The target is a HEPN domain-containing protein from Cyanophyceae, the cyanobacteria, and the sequence here may be just one domain of it. The binder is an antibody Fv with a heavy chain (HC) and a light chain (LC), each numbered sequentially.

Target: MDKAKRTLVQFWLKKSQRDLTAAQKLAQELPDIAIYHCQQAAEKALKGFLVLHDTNPGDTHNINTLVRLASTFKPELAAVLKEAGYLSQYNQTYRYPMESTEDFNPTPGELKKADKLASDVYKNVIDSLPADITGN

Starting design: VH: EVQLQQPGPVLVKPGPSVKISCKASGFTLTDYFIHWVKQSHGKSLEWIGLVDPDVGFIYYNQQFKGKATLTVDTSSSTAYMDLNSLTSEDSAVYYCTRLSFDTFLMDVWGTGTTVTVSS VL: QIVLTQSPALMAASPGEKVTITCSVSSSISTKFLHWYQQKSETSPKPWIYGTSNLVSGVPVRFSGSGSGTSYSLTISSMEAEDAATYYCQQVHQPPRTFGGGTKLEIK

Predicted complex (target, then binder):
């Protein structure tokens, strides 16, 4: 694997980790923004995994799509991340008001679930990567 | 009811290409990966590759890169495989299959297309 | 890539006889990702057993599968004429997805 690809994978993972940190820091005061960062963290972790495998998923924000693409290379990863698709809705749900919008913020339960799923995606992606990528 | 329909036998000469269709019915094509498999002389099964119709992702077995080209037309619910530069070694039965993401089983197989390349 | 070696390549069994077909895998794989297909002459392969031991719906209960690591098997407790077919194992643990060479089972 060439150095440029390794660096790009590492940048995706670092950006994913920064989204997790942002979600945690914003959870109390800006839960609508925090939950968006949960979706972004999962998306970026999976995109980093796919870059390692020379796979370009395009502009998708659908976490199920990304997990299914990743399953091409590590089907066990897809098995443990079956519920991660729940995060896909938060790419838009609390960012873009709609005519039927009644809730400004996710519930605390929604945010807790999203944080857990995003953390699980990040962790399982890291665990699926070679040590020379993750520094372990 | 869930089906992958392929054309019947094709007799072709060496050199040109052949395009094999795989028409999906009874399910939403974009919810699944479509895989292609070669069966030589009714014995060995070889995985050719896959397409994800939802995002246009294509992944080939290294042995078939340059030989096979996979495409999809989502408006007609049809996947396609092109075999180029035909030789007698390409004579085989070709299947398209649907992958189950719950089990990773090829749970639906196409009807198969026999390609015969004769001089 | 992961090589699957089936044994025997060809066998015959009398009605009522116990049949065991083996699939040897060149490196250890998860039991979740070893599958079996049945193929009768002039037809497409049919999914038969998934995840080593789970029967596909409609498969007779006389069939079973077992194994772990590098050694897997398909067993028919009592052979019937309709079981005459070729059986293929497949691994989907990692790409390229590979198949065994097949075991042709005939009725005596």
């Amino acid at each position: 694997m060439d150095k440029a690809k390794r660096t790009l994978v590492q940048f995706w993972l670092k950006k994913s980790q920064r989204d997790l940190t942002a979600a945690q820091k914003l959870a109390q005061e800006l839960p609508d923004i925090a939950i968006y960062h949960c979706q972004q963290a999962a998306e970026k972790a999976l995109k980093g995994f796919l870059v390692l495998h020379d796979t370009n998923p395009g502009d998708t924000h659908n976490i199920n799509t990304l997990v299914r693409l990743a399953s091409t290379f590590k089907p066990e990863l897809a098995a443990v991340l079956k519920e991660a698709g729940y995060l896909s809705q938060y790419n838009q749900t609390y960012r873009y008001p709609m005519e039927s919008t009644e809730d400004f913020n996710p519930t605390p339960g929604e945010l807790k679930k999203a944080d857990k799923l995003a953390s699980d995606v990040y962790k399982n992606v890291i665990d699926s990567l070679p040590a020379d990528i993750t520094g372990n | 009811e869930v089906q992958l329909q392929q054309p019947g036998p094709v007799l072709v000469k060496p050199g040109p290409s052949v395009k094999i269709s795989c028409k999906a019915s009874g399910f939403t094509l974009t919810d699944y990966f479509i895989h292609w498999v070669k069966q030589s002389h009714g014995k060995s099964l070889e995985w050719i590759g896959l397409v994800d119709p939802d995002v246009g992702f294509i992944y080939y077995n290294q042995q078939f890169k340059g030989k096979a080209t996979l495409t999809v037309d989502t408006s007609s619910s049809t996947a396609y495989m092109d075999l180029n530069s035909l030789t007698s070694e390409d004579s085989a039965v070709y299947y398209c299959t649907r992958l189950s993401f719950d089990t990773f089983l090829m749970d639906v197989w196409g009807t198969g297309t026999t390609v015969t390349v004769s001089s | 890539q992961i090589v699957l070696t089936q044994s025997p390549a060809l066998m015959a069994a009398s009605p009522g006889e116990k049949v065991t077909i083996t699939c040897s895998v060149s490196s250890s794989i998860s039991t979740k990702f070893l599958h079996w297909y049945q193929q009768k002459s002039e037809t497409s392969p049919k999914p038969w057993i998934y995840g080593t031991s789970n029967l596909v719906s409609g498969v007779p209960v006389r069939f079973s599968g077992s194994g772990s690591g590098t050694s897997y098997s398909l067993t028919i407790s009592s052979m019937e004429a309709e079981d005459a077919a070729t059986y293929y194992c497949q691994q989907v643990h990692q790409p390229p997805r590979t198949f065994g060479g097949g075991t042709k089972l005939e009725i005596k």

The site is mostly helical. At the start, the antibody meets target Thr65, Arg68, Leu69, Ser71, Thr72, Phe73, Pro75 and Glu76, plus Thr55 in a loop. Nothing here is measured: all structures and effects on binding are computed. Each mutant is compared with the template, the best design so far.

## Mutant 1

What happens with HC Phe57Leu and HC Phe104Ile? The pair ranks far worse. In the template, Phe57 in CDR-H2 lies against target Thr55, Leu69, Thr72 and Phe73, while Phe104 in CDR-H3 covers target Ser71 and Pro75. The mutant cannot be placed reliably. Losing two broad rings may remove too much surface, but neither change can be blamed alone.

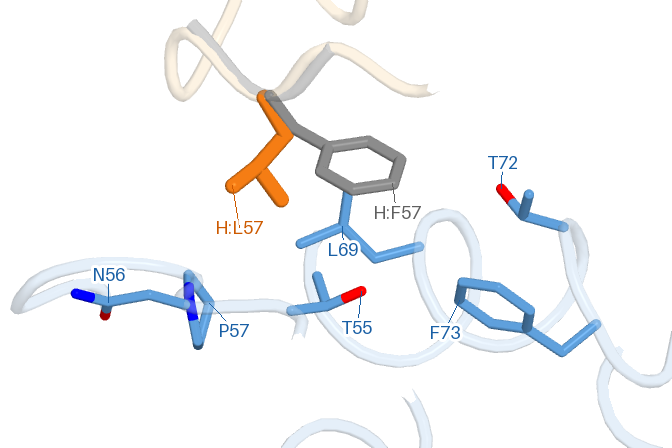
HC Phe57Leu is overlaid on the template's pose near target Leu69, Thr72 and Phe73, with the old side chain gray, the new one orange and the target blue. Each close-up shows one of several predicted models, with close polar atoms joined by dashes; some don't hold up in repeat predictions, and the text doesn't count them.

## Mutant 2

How does HC Phe104Leu fare by itself? Predicted affinity is much lower. No dependable pose emerges, which suggests that this template relies on the ring's contact with target Ser71 and Pro75.

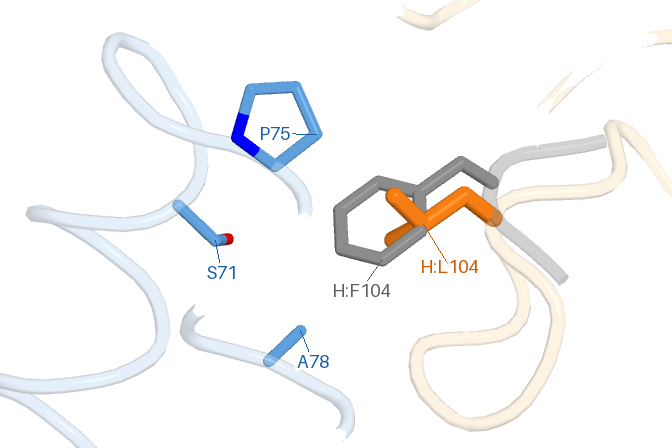
HC Phe104Leu is shown with target Ser71, Pro75 and Ala78.

## Mutant 3

And HC Phe57Trp together with HC Phe104Leu? This combination is expected to help, and becomes the template. Trp57 keeps all four of the phenylalanine's target partners, while Leu104 holds Pro75 but loses Ser71. Only Trp57 separates this design from mutant 2, so it accounts for the recovery, probably by covering the largely nonpolar patch more fully.

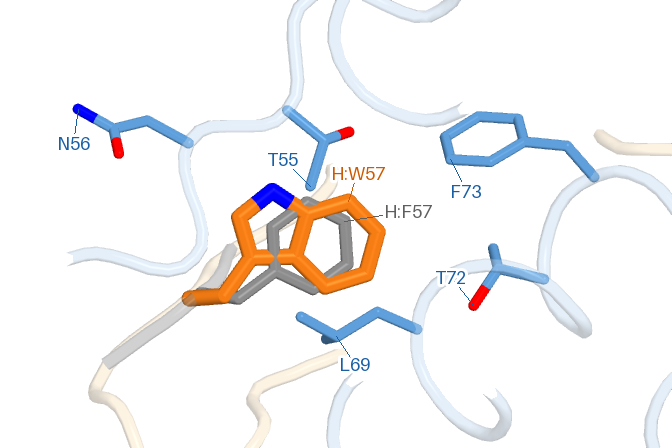
HC Phe57Trp is shown with target Thr55, Leu69, Thr72 and Phe73.

## Mutant 4

What comes of HC Phe101Tyr with LC Phe33Leu? The result is far inferior by the score. In the template, HC Phe101 rests on target Arg68, and LC Phe33 in CDR-L1 on target Pro75 and Glu76. The mutant's pose is uncertain, so the added hydroxyl, the lost ring or both could be responsible.

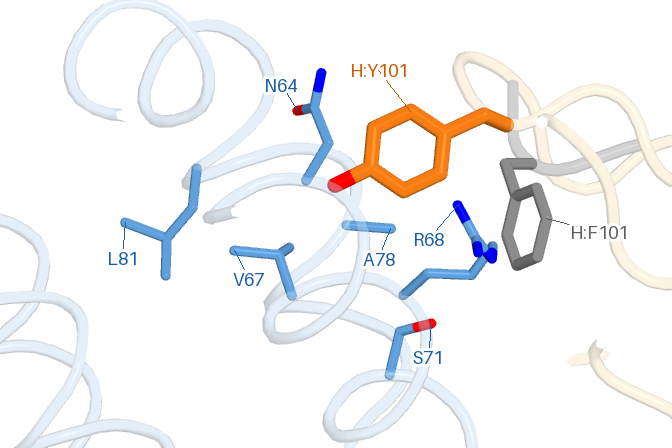
HC Phe101Tyr is shown with target Asn64, Val67 and Arg68.

## Mutant 5

What is the effect of HC Tyr59Trp and LC Phe33Tyr? Together they are expected to hurt badly. Tyr59 had touched target Thr72 and Phe73, and LC Phe33 target Pro75 and Glu76. Both replacements are larger aromatics and might crowd the interface, but there is no trustworthy pose to confirm this.

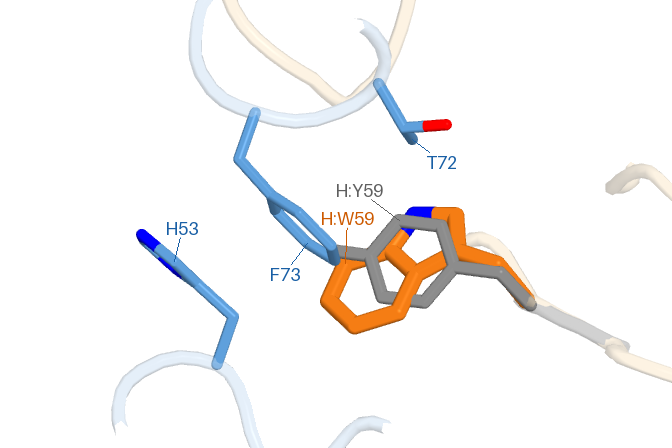
HC Tyr59Trp is overlaid on the template's pose near target His53, Thr72 and Phe73.

## Mutant 6

Where does LC Pro95Leu rank? It ranks worse. The proline in CDR-L3 touches target Phe73, and leucine reaches Thr72 as well. HC Val55 gains contact with target Thr65, but HC Tyr59 loses Thr72. Leucine may displace the tyrosine, or the loop may miss proline's stiffness.

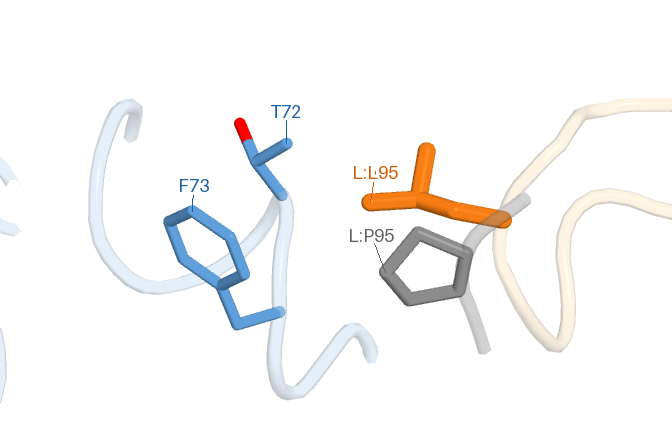
LC Pro95Leu is shown with target Thr72 and Phe73.

## Mutant 7

How do HC Phe101His and HC Leu104Ile perform? Predicted affinity falls sharply. Phe101 had been against target Arg68 and Leu104 against target Pro75, and the new contacts cannot be modelled with confidence. Histidine is smaller and more polar, and isoleucine branches nearer the backbone, so either could disturb CDR-H3.

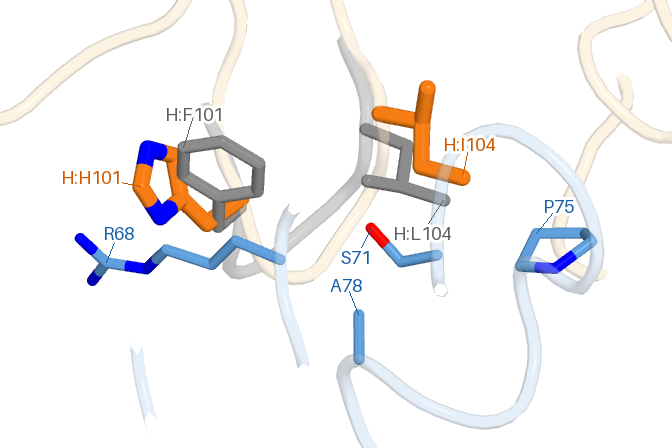
HC Phe101His and HC Leu104Ile are overlaid on the template's pose near target Arg68, Ser71, Pro75 and Ala78.

## Mutant 8

What about HC Trp57Phe with HC Leu104Ile? By the score, this pair is greatly inferior. The template's packing around target Leu69, Phe73 and Pro75 gives way to no settled pose. As in mutant 2, Phe57 is paired with an aliphatic residue at HC 104, perhaps leaving too little surface to anchor the antibody.

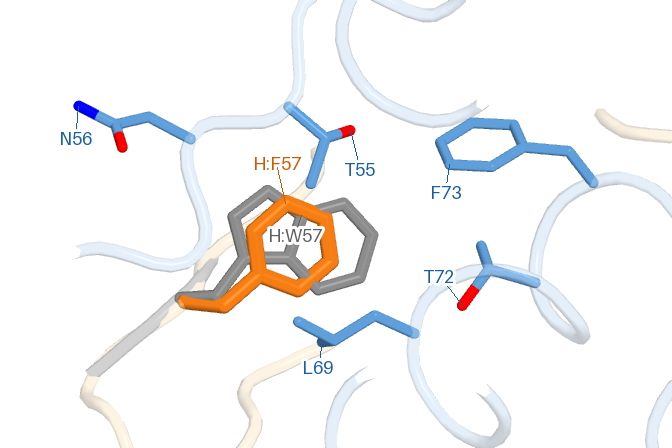
HC Trp57Phe is shown with target Thr55, Leu69, Thr72 and Phe73.

## Mutant 9

What does HC Phe33Thr do? It raises predicted affinity and is carried forward. This CDR-H1 position keeps target Arg68 but gives up Leu69, and LC Pro95 loses target Phe73. In exchange, Arg68 gains a salt bridge with HC Asp52 and a backbone hydrogen bond with HC Thr30, while HC Asp54 settles against target Thr65. Removing the ring seems to let polar partners reach the arginine.

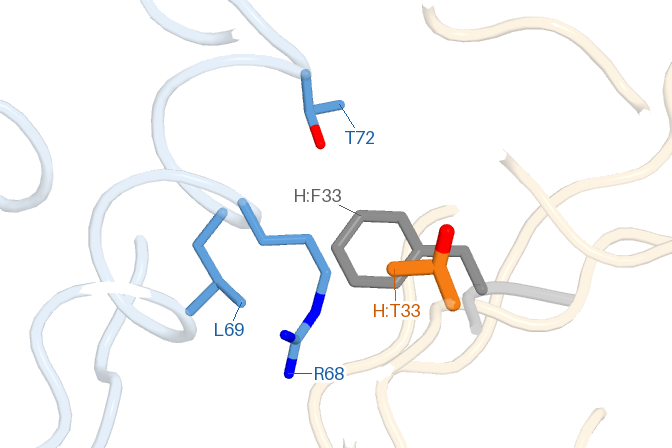
HC Phe33Thr is shown with target Arg68, Leu69 and Thr72.

## Mutant 10

How do HC Asp52Glu and HC Asp102Glu compare? The mutant ranks better and takes over as the template. Glu52 keeps the salt bridge to target Arg68 and the contact with Leu69, though HC Val55 loses Leu69. Asp102 merely touched target Lys82, whereas Glu102 forms a salt bridge with it and also meets Ala79. The longer reach is a plausible explanation, but neither change is tested alone.

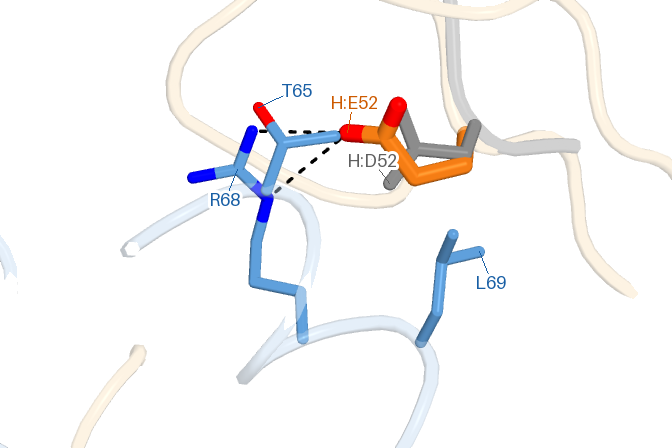
HC Asp52Glu is shown with target Thr65, Arg68 and Leu69.

## Mutant 11

What follows from HC Trp57Phe alone? It is expected to hurt. Phenylalanine retains target Thr55 and Leu69 but loses Thr72 and Phe73. In this template, spanning the patch apparently takes the larger indole ring.

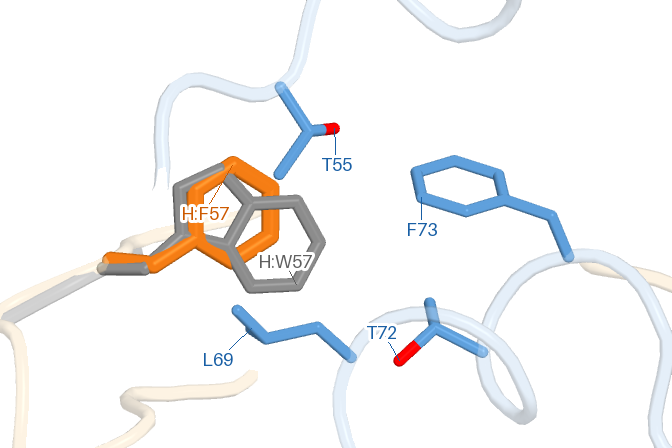
HC Trp57Phe is shown with target Thr55, Leu69, Thr72 and Phe73.

## Mutant 12

What is the result of HC Thr33Ile? Predicted affinity is about the same, and the template keeps threonine. Both residues lie against target Arg68, so being less bulky than phenylalanine probably matters more here than having a hydroxyl.

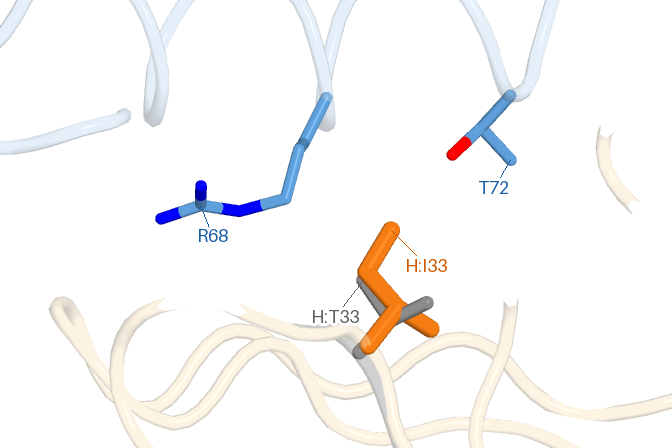
HC Thr33Ile is shown with target Arg68 and Thr72.

## Mutant 13

How does HC Val55Ile do? It ranks about level, so valine stays. Valine in CDR-H2 touches target Thr60 and Thr65, and isoleucine adds Pro57 and Leu69. The extra contacts bring no evident predicted gain.

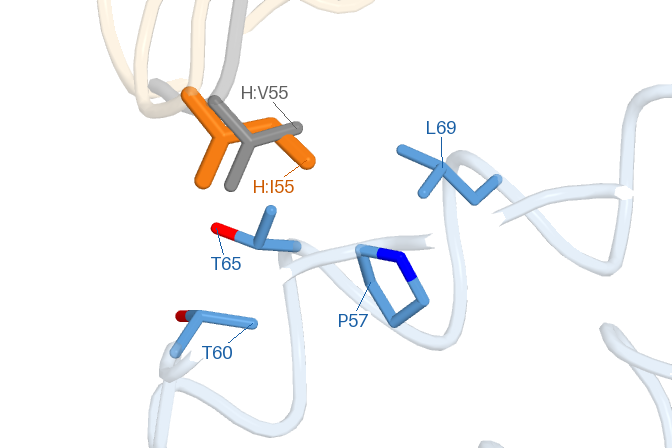
HC Val55Ile is shown with target Pro57, Thr60, Thr65 and Leu69.

## Mutant 14

And LC Ser30Asn? It is expected to make little difference and is not kept. The serine in CDR-L1 has no lasting contact with the target, and asparagine only grazes Glu76, so the position appears peripheral.

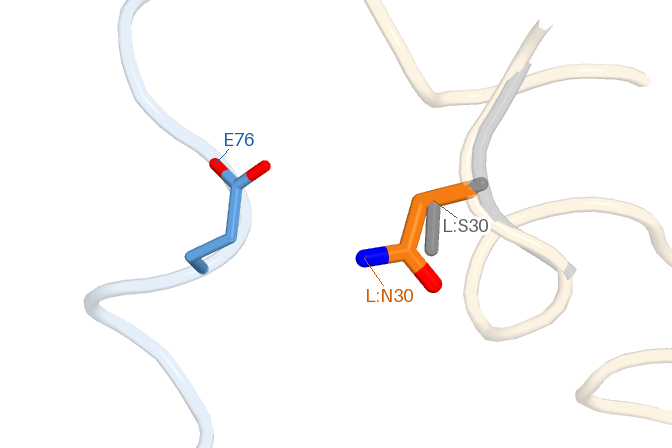
LC Ser30Asn is shown with target Glu76.

## Mutant 15

What do HC Trp57Tyr and HC Glu102Ile bring? They are inferior by the score, and the template stands. Tyr57 keeps target Thr55 and Leu69 and adds a hydrogen bond to Thr55, but loses Thr72 and Phe73. Ile102 still touches target Ala79 and Lys82 but cannot form the salt bridge. HC Glu52 gains target Thr65, while HC Tyr59 loses Thr72. The lost packing and the lost charge pair may both contribute.

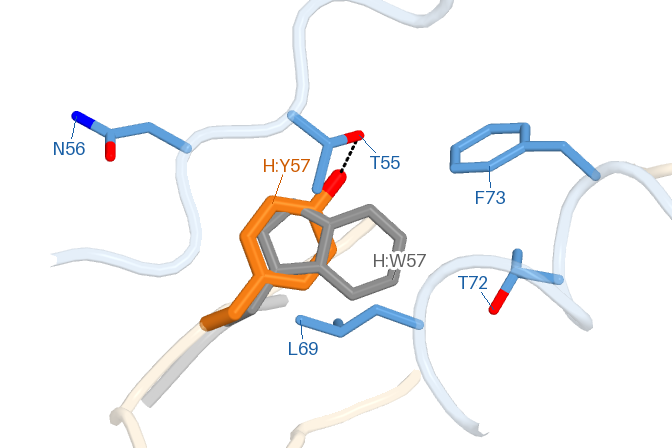
HC Trp57Tyr is shown with target Thr55, Leu69, Thr72 and Phe73.

## What the target wants

The best design is mutant 10, which carries HC Phe33Thr, Asp52Glu, Phe57Trp, Asp102Glu and Phe104Leu. It ranks far better than the start, and its interface is modelled with confidence.

Final design: VH: EVQLQQPGPVLVKPGPSVKISCKASGFTLTDYTIHWVKQSHGKSLEWIGLVEPDVGWIYYNQQFKGKATLTVDTSSSTAYMDLNSLTSEDSAVYYCTRLSFETLLMDVWGTGTTVTVSS VL: QIVLTQSPALMAASPGEKVTITCSVSSSISTKFLHWYQQKSETSPKPWIYGTSNLVSGVPVRFSGSGSGTSYSLTISSMEAEDAATYYCQQVHQPPRTFGGGTKLEIK

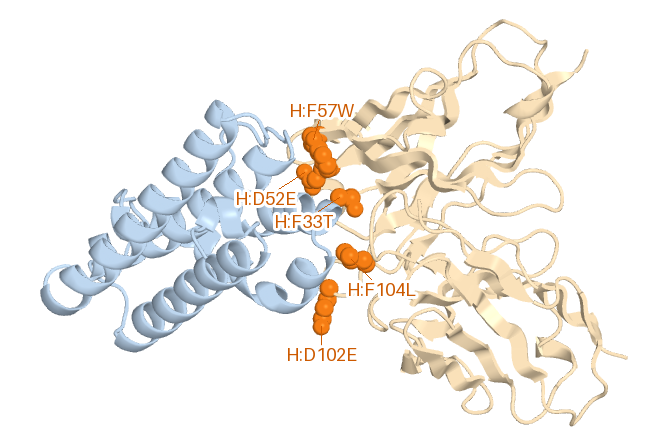
The whole final complex is shown with the target pale blue, the binder pale orange and the side chains that differ from the start as orange spheres.

The predictions favor a broad aromatic at HC 57, with tryptophan the best tried, spanning target Thr55, Leu69, Thr72 and Phe73 alongside HC Tyr59. Around target Arg68 they favor a compact residue at HC 33, an acid at HC 52 and backbone hydrogen bonds from HC Thr30 and Asp31. Glutamate at HC 102 pairs with target Lys82, and HC Asp54 hydrogen-bonds to target Thr65. Nonpolar packing completes the interface: HC Phe101 on target Asn64, Val67, Arg68 and Lys82, HC Leu104 on Pro75 and Ala78, and LC Phe33 on Pro75 and Glu76.

The predictions disfavor smaller rings at HC 57, leucine at LC 95, and giving up HC Phe104 without Trp57 in place. Replacing HC Tyr59, HC Phe101 or LC Phe33, or putting isoleucine at HC 104, also looks risky, although each is tried only alongside another change.